# Designing a minibinder for a WxcM-like protein

The target is a WxcM-like domain-containing protein from Desulfovibrio sp. X2.

Target sequence: MHPKLTIVNLPVTGEFRPTKRAADDRGELHLIEDGASFGHLACFTLRPGPGRFRGGHSHRVRSEHLYVVSGSFEIECADLDTGERFALRLAPGDKAVIRPGLAHRLRALGEAGAGEATAVEYYEGAYDRDDDIPYAFDG

Starting binder: GKITIVLEEFEDGSVEVKIEVDSENADASNLAAIAEMIGKAYLKSKGNPNARVEYTAGPKEAVVRLTPEKR

In silico complex, binder last:
């Protein structure tokens, strides 16, 4: 995959793990994050449709973490070091880590009548207001 | 600081979202709002758009229990 982007669909397993999913007759369990370093936490909802994006930037120092709660996203990426452009789908249960130097923006896909998509985001590393570097995906 | 995020669905269809942080800048009302948003999105994706919400929050944690309403 790409060196600046990790995506893992959290495994559904009976094994003891710090991050995973489980399903049984009680319901589902989502162990989304266990003790990761963070400096910022947010949850966002994004409706599908033209002009509706989140992101549009890269980070100078921090890694960004995302967990998809519901719905689906496209993440569009541009590697500032190599010039590579690509896009991937993020689905429920996907946990993504976006490393420094990868510009990214998200849009909701609206697949299967889901409408909006919802994700949790949190950042690894100390907060720095100058860490966000705008990137013009359409320019 | 460090963060733990857990979502658990129970046999009665209710959902609990727990967010724990060990940051001096934690805001319990903000953590509870985020936990509620996560739980509501999960329940809506499972066909339960309406839920009663109960909060338990401390200075560095929020536990939000969401119970689907049958209407």
């Amino acid at each position: 995959m790409h060196p600046k982007l990790t995506i893992v669909n959290l495994p559904v397993t009976g094994e003891f793990r710090p991050t995973k999913r489980a399903a049984d007759d009680r319901g589902e369990l989502h162990l989304i994050e266990d003790g990761a370093s963070f400096g910022h936490l947010a949850c966002f909802t994004l409706r599908p449709g033209p002009g509706r994006f989140r992101g549009g930037h890269s980070h100078r120092v921090r890694s960004e973490h995302l967990y998809v709660v519901s719905g689906s996203f496209e993440i569009e990426c541009a590697d500032l070091d190599t010039g590579e452009r690509f896009a991937l789908r993020l689905a429920p249960g996907d946990k993504a880590v976006i490393r420094p130097g990868l510009a990214h923006r998200l849009r909701a896909l609206g697949e299967a009548g889901a409408g909006e998509a919802t994700a949790v985001e949190y950042y690894e590393g100390a907060y720095d207001r100058d860490d966000d570097i705008p990137y013009a995906f359409d320019g | 600081g460090k963060i733990t995020i857990v979502l658990e669905e129970f046999e009665d269809g209710s959902v609990e979202v727990k967010i724990e942080v060990d940051s001096e800048n934690a805001d319990a009302s903000n953590l509870a709002a985020i936990a509620e948003m996560i739980g509501k999105a999960y329940l809506k994706s499972k066909g339960n758009p309406n839920a009663r919400v109960e909060y338990t929050a401390g200075p560095k944690e929020a536990v939000v229990r969401l119970t689907p309403e049958k209407r």

All structures and outcomes here come from a structural model and have not been verified by experiment.

## The paired strands and the helix

Problem: The first mutant combines Ile3Met, Leu7Pro and Tyr42Leu in the binder. Ile3 pairs with target Gly35 and Ala36, Leu7 pairs with target His30, and Tyr42 hydrogen-bonds to target Glu28. What follows?

Solution: Predicted binding is reduced, and the model finds no reliable placement. Proline lacks the amide hydrogen used in strand pairing, making it a plausible but unproven culprit. The starting binder remains the working design.

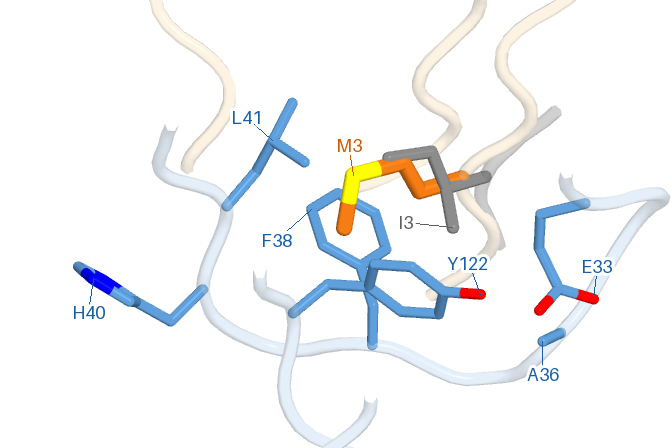
Ile3Met overlaid on the earlier pose near target Phe38 and Leu41, with the old side chain gray, the new one orange and target residues blue. Throughout, dashed lines are the polar contacts of just the one model drawn; a bond that most other predictions lack is treated as absent in the text.

Problem: Binder Phe10 grazes target Arg26, and binder Lys46 forms a salt bridge with target Glu28. How do Phe10Leu and Lys46Asn fare?

Solution: They bring a large predicted loss, leaving the binder's position uncertain. Neutral asparagine cannot keep the salt bridge, though either substitution could be responsible.

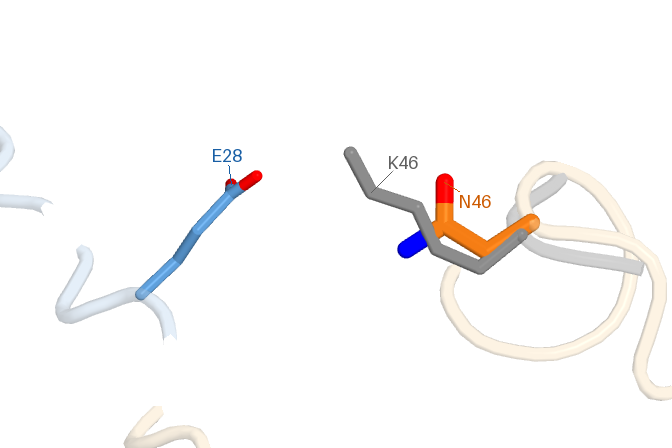
Lys46Asn overlaid on the earlier pose, with target Glu28.

Problem: Binder Ile5 pairs with target Ile32 and Glu33 and rests against target Tyr122. What does Ile5Met do?

Solution: Predicted binding is unchanged, so the working design stands. Methionine keeps these contacts and reaches target Val120, while binder Thr4 loses its hydrogen bond to target Gly35. One hydrophobic side chain apparently replaces the other adequately.

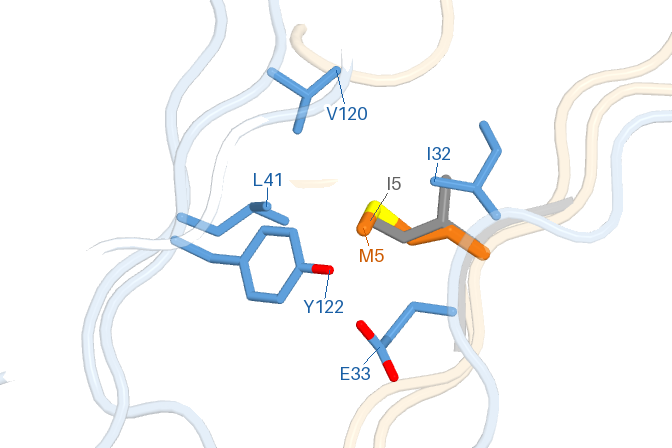
Ile5Met with target Ile32, Glu33, Val120 and Tyr122.

Problem: Binder Glu9 pairs with the similarly charged target Glu28, and binder Met37 lies against target Cys43, Phe44 and Thr45. What comes of Glu9Tyr with Met37Gln?

Solution: The model sees little difference, and neither is kept. Tyr9 preserves the backbone pairing without the like charge, while Gln37 touches only target Cys43. Less repulsion may offset less packing.

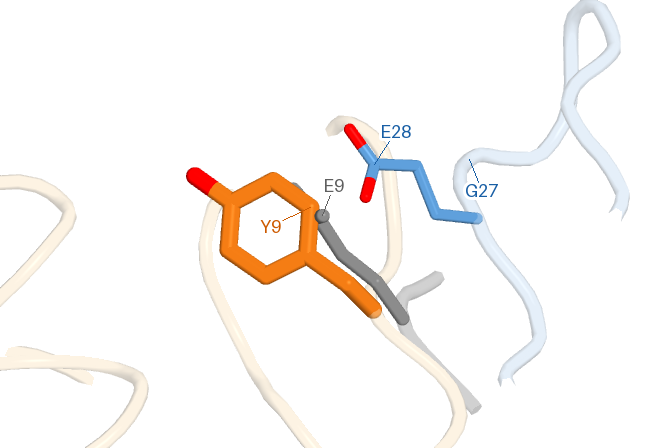
Glu9Tyr with target Gly27 and Glu28.

Problem: Binder Phe10 only brushes target Arg26. Does Phe10Tyr matter?

Solution: It is expected to have little effect and is set aside. Tyrosine makes the same faint contact, so its hydroxyl seems to find no partner on the target.

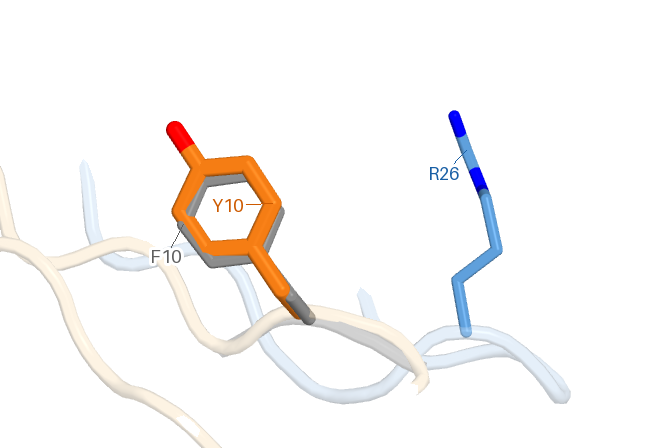
Phe10Tyr with target Arg26.

## Around target Leu41 and Cys43

Problem: Binder Ala28, in a loop, has no lasting target contact, while Ile34, in the helix, touches target Leu41. What do Ala28Pro and Ile34Val change?

Solution: Predicted binding is improved, and this mutant becomes the working design. Val34 touches target Leu41 and Ala42, and binder Asn30 gains a hydrogen bond to the Leu41 backbone. The smaller valine may seat the helix closer, or proline may stiffen the loop; their contributions cannot be separated.

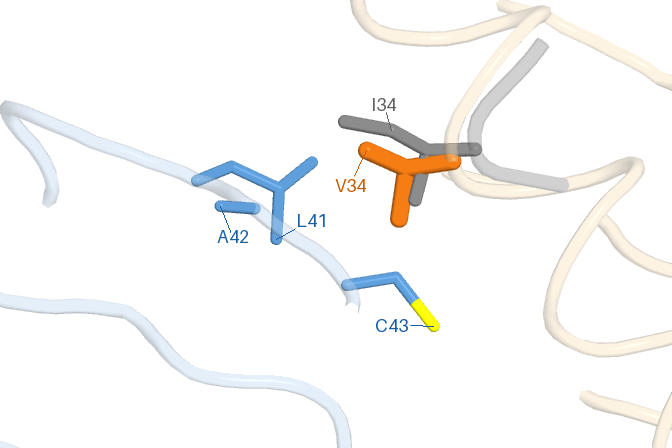
Ile34Val with target Leu41, Ala42 and Cys43.

Problem: Binder Lys2 touches target Gly35, and binder Met37 touches target Cys43 and Phe44. What happens with Lys2Phe and Met37Trp?

Solution: The pair is expected to hurt and is dropped. The binder slides, so its Ile3 pairs with target Ile32. Phe2 makes only glancing contacts, and Trp37 meets target Cys43 and Thr45. The added bulk or the lost positive charge may be at fault.

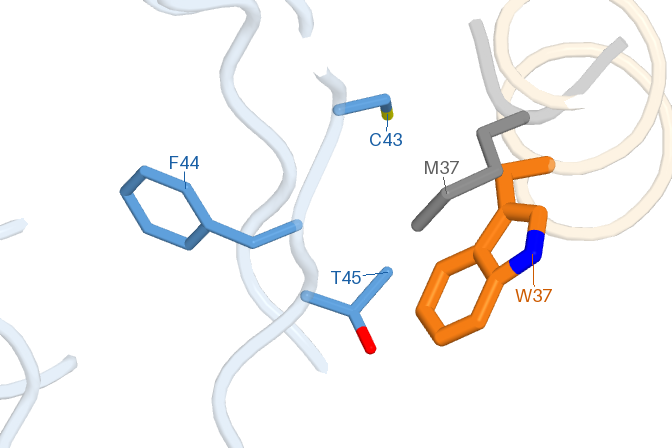
Met37Trp with target Cys43, Phe44 and Thr45.

Problem: Binder Ile19 rests on target Leu41, and binder Ser23 on target Phe38. What is the effect of Ile19Phe with Ser23Phe?

Solution: By the model, this mutant is far less likely to bind, and no dependable pose emerges. Two large rings may crowd an already filled region.

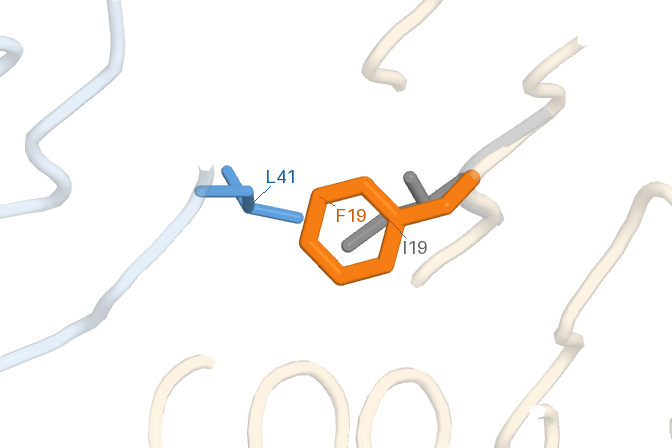
Ile19Phe with target Leu41.

## Around target Glu28 and Ile32

Problem: Ile5Met returns, joined by Tyr42Thr. Binder Ile5 sits against target Ile32, and binder Tyr42 touches target His30 and hydrogen-bonds to target Glu28. What results?

Solution: Predicted binding is sharply reduced. Met5 behaves as before, but Thr42 merely grazes target Val69, and the salt bridge from binder Lys46 to target Glu28 disappears. Ile5Met alone was neutral in the starting binder, so the likelier cause is threonine's short reach.

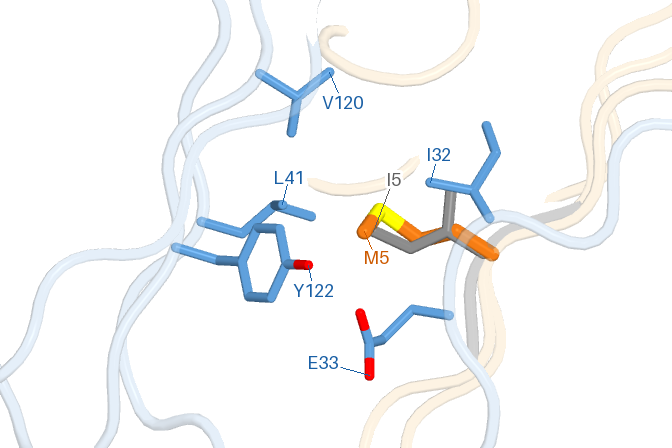
Ile5Met with target Ile32, Val120 and Tyr122.

Problem: Glu9Tyr and Met37Gln are now applied to the working design, where binder Glu9 pairs with target Glu28 and binder Met37 touches target Cys43 and Phe44. How do they do here?

Solution: Predicted binding again holds level, and neither is adopted. Tyr9 removes the like charge and Gln37 loses target Phe44, perhaps the same trade as before.

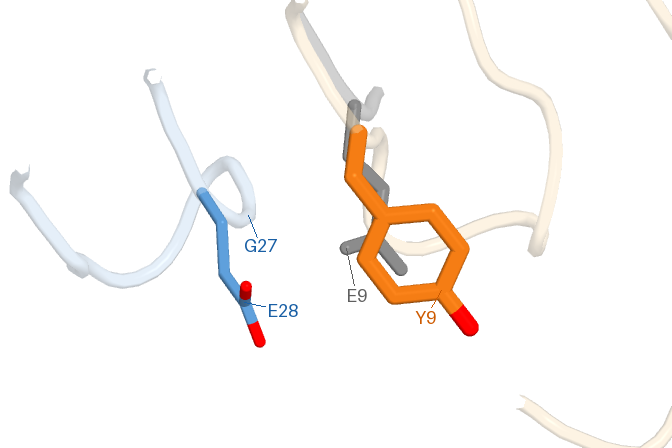
Glu9Tyr beside target Gly27 and Glu28.

## The hydrophobic face and its rim

Problem: Binder Val21 touches target Phe38, binder Met37 touches target Cys43 and Phe44, and binder Pro59 has no regular target contact. What about Val21Ser, Met37Ala and Pro59Asp?

Solution: Together they are predicted to diminish binding greatly. Ser21 still meets target Phe38, Ala37 keeps only target Cys43, and binder Asn30 loses its hydrogen bond. Reduced hydrophobic surface is a reasonable explanation, although Asp59 could affect the binder's own fold.

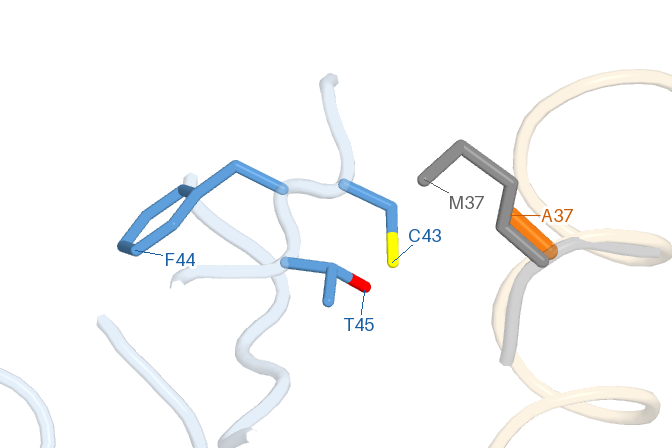
Met37Ala with target Cys43, Phe44 and Thr45.

Problem: Binder Val6 touches target Leu31, binder Val21 touches target Phe38, and binder Asn30 hydrogen-bonds to target Leu41. How does a mutant with Val6Ile, Val21Arg and Asn30Arg compare?

Solution: The predicted loss is large. Ile6 retains its contact, but Arg21 scarcely meets target Phe38 and Arg30 forms no hydrogen bond to Leu41. Long, charged side chains probably suit this hydrophobic patch poorly.

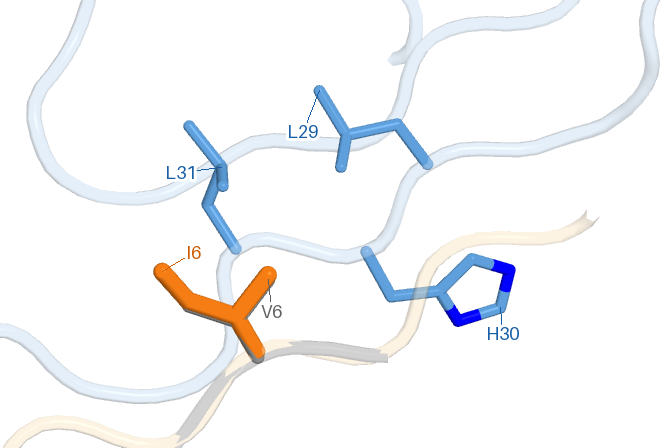
Val6Ile with target Leu29, His30 and Leu31.

Problem: The next mutant carries Phe10His, Asn30Gln and Ile38Leu. These binder positions graze target Arg26, hydrogen-bond to target Leu41, and touch target Val69 and Val120, respectively. What is the outcome?

Solution: The substitutions are expected to hurt badly. His10 and Leu38 keep their predecessors' contacts, while the longer Gln30 loses the hydrogen bond. That may contribute, but the contacts hardly explain so large a drop.

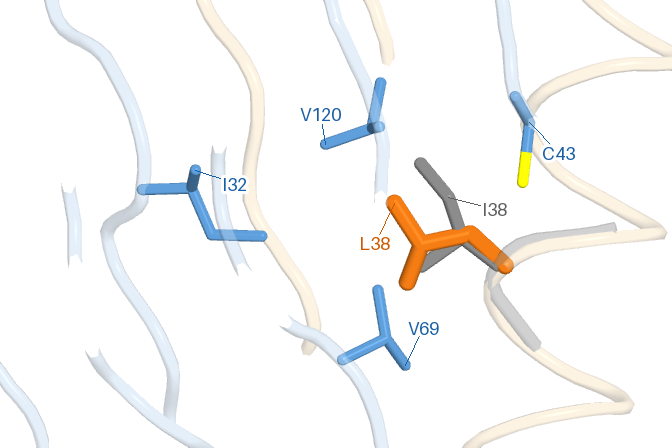
Ile38Leu with target Val69 and Val120.

## Along the binder's first strand

Problem: Binder Lys2 lies against target Gly35. What does Lys2Glu do alone?

Solution: It gives a predicted loss. Glu2 still touches Gly35, but binder Asn30 loses its hydrogen bond. With target Glu33 and Asp34 nearby, a positive charge probably fits better, consistent with the earlier Lys2Phe mutant.

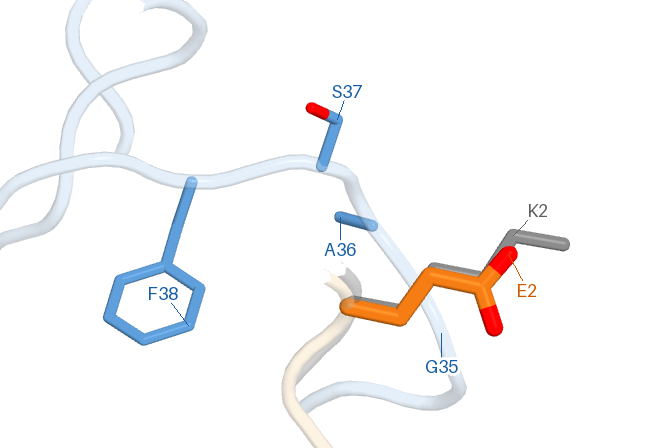
Lys2Glu with target Gly35, Ala36, Ser37 and Phe38.

Problem: Binder Ile3 nestles against target Ala36, Phe38 and Leu41, and binder Val6 against target Leu31. Where do Ile3Met and Val6Glu lead?

Solution: This mutant is less likely to bind, by the model. Met3 trades packing against target Ala36 for Tyr122, Glu6 still meets target Leu31, and binder Asn30 again loses its hydrogen bond. Both substitutions remove beta-branched residues, which may weaken the strand.

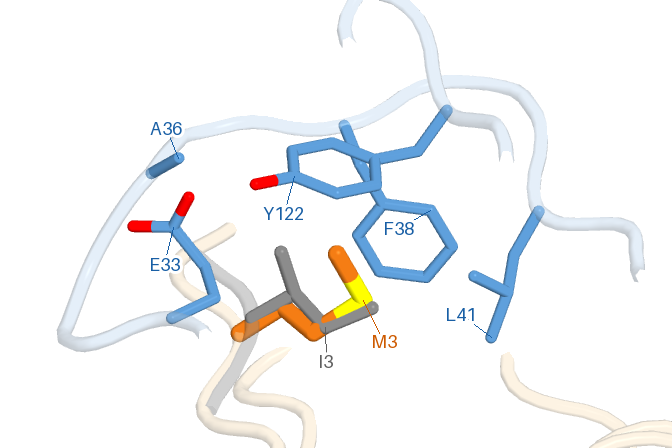
Ile3Met with target Ala36, Phe38, Leu41 and Tyr122.

Problem: Binder Ile5 pairs with target Ile32 and Glu33 and touches target Tyr122. What happens with Ile5Tyr?

Solution: It is predicted to boost binding greatly, and this mutant becomes the working design. The strand slips about two residues along the target. Tyr5 now pairs with target His30, makes a further hydrogen bond to it, and lies against target Ile32, while binder Lys2 moves beside target Asp34.

A ring with a polar tip seems to suit this partly polar site, offering what isoleucine and methionine cannot. Sliding alone is probably insufficient, since the mutant with Lys2Phe and Met37Trp also slid.

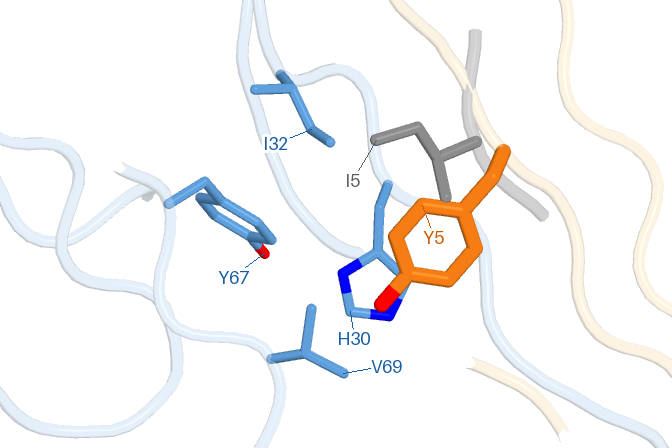
Ile5Tyr with target His30, Ile32, Tyr67 and Val69, the old binder overlaid on the new pose.

Problem: Binder Thr4 now touches target Leu31, binder Glu9 pairs with target Arg26, and binder Met37 touches target Cys43 and Phe44. What do Thr4Ser, Glu9Tyr and Met37Gln do together?

Solution: They yield a predicted gain, and all are kept. Ser4 still touches target Leu31. Tyr9 lies along target Asp25, Arg26 and Gly27 and hydrogen-bonds to target Glu28, while Gln37 hydrogen-bonds to the target Cys43 backbone. The shifted pose may give this previously neutral pair better partners, though Thr4Ser could also contribute.

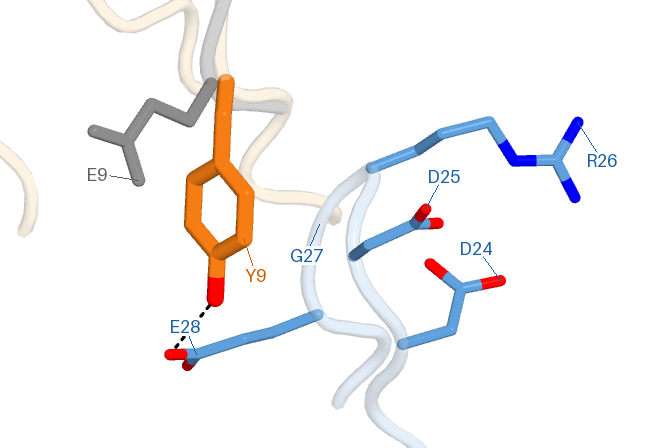
Glu9Tyr with target Asp25, Arg26, Gly27 and Glu28.

## The interface as a whole

The last mutant is the best overall, carrying Thr4Ser, Ile5Tyr, Glu9Tyr, Ala28Pro, Ile34Val and Met37Gln. Its modelled interface is confident, and it is predicted to bind far better than the starting binder.

Final binder: GKISYVLEYFEDGSVEVKIEVDSENADPSNLAAVAEQIGKAYLKSKGNPNARVEYTAGPKEAVVRLTPEKR

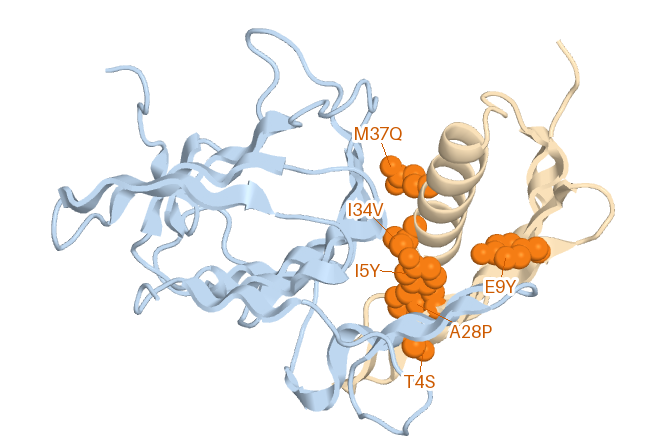
The final complex, with the target pale blue, the binder pale orange and the substituted side chains as orange spheres.

The predictions favor a binder strand that pairs along the target from Arg26 to Ala36. Tyrosine at binder position 5, beside target His30 and Ile32, has the clearest support. In that alignment, the favored design has lysine at position 2 near target Asp34, isoleucine at 3 against target Ile32, Phe38 and Tyr122, and tyrosine at 9 reaching target Glu28.

Elsewhere, the model favors compact hydrophobic residues: binder Val21 on target Phe38, Val34 on target Leu41, and Ile38 on target Val69. Binder Gln37 hydrogen-bonds to the target Cys43 backbone, and binder Lys44 forms a salt bridge with target Glu116.

The predictions argue against glutamate at binder position 2. From combined substitutions, and so less certainly, they also disfavor proline within the pairing strand, large rings at 19 and 23, and polar residues at 21. Replacing binder Asn30, Tyr42 or Lys46 accompanied predicted losses in the earlier alignment, but these are not among the final interface contacts, so their value may depend on the pose.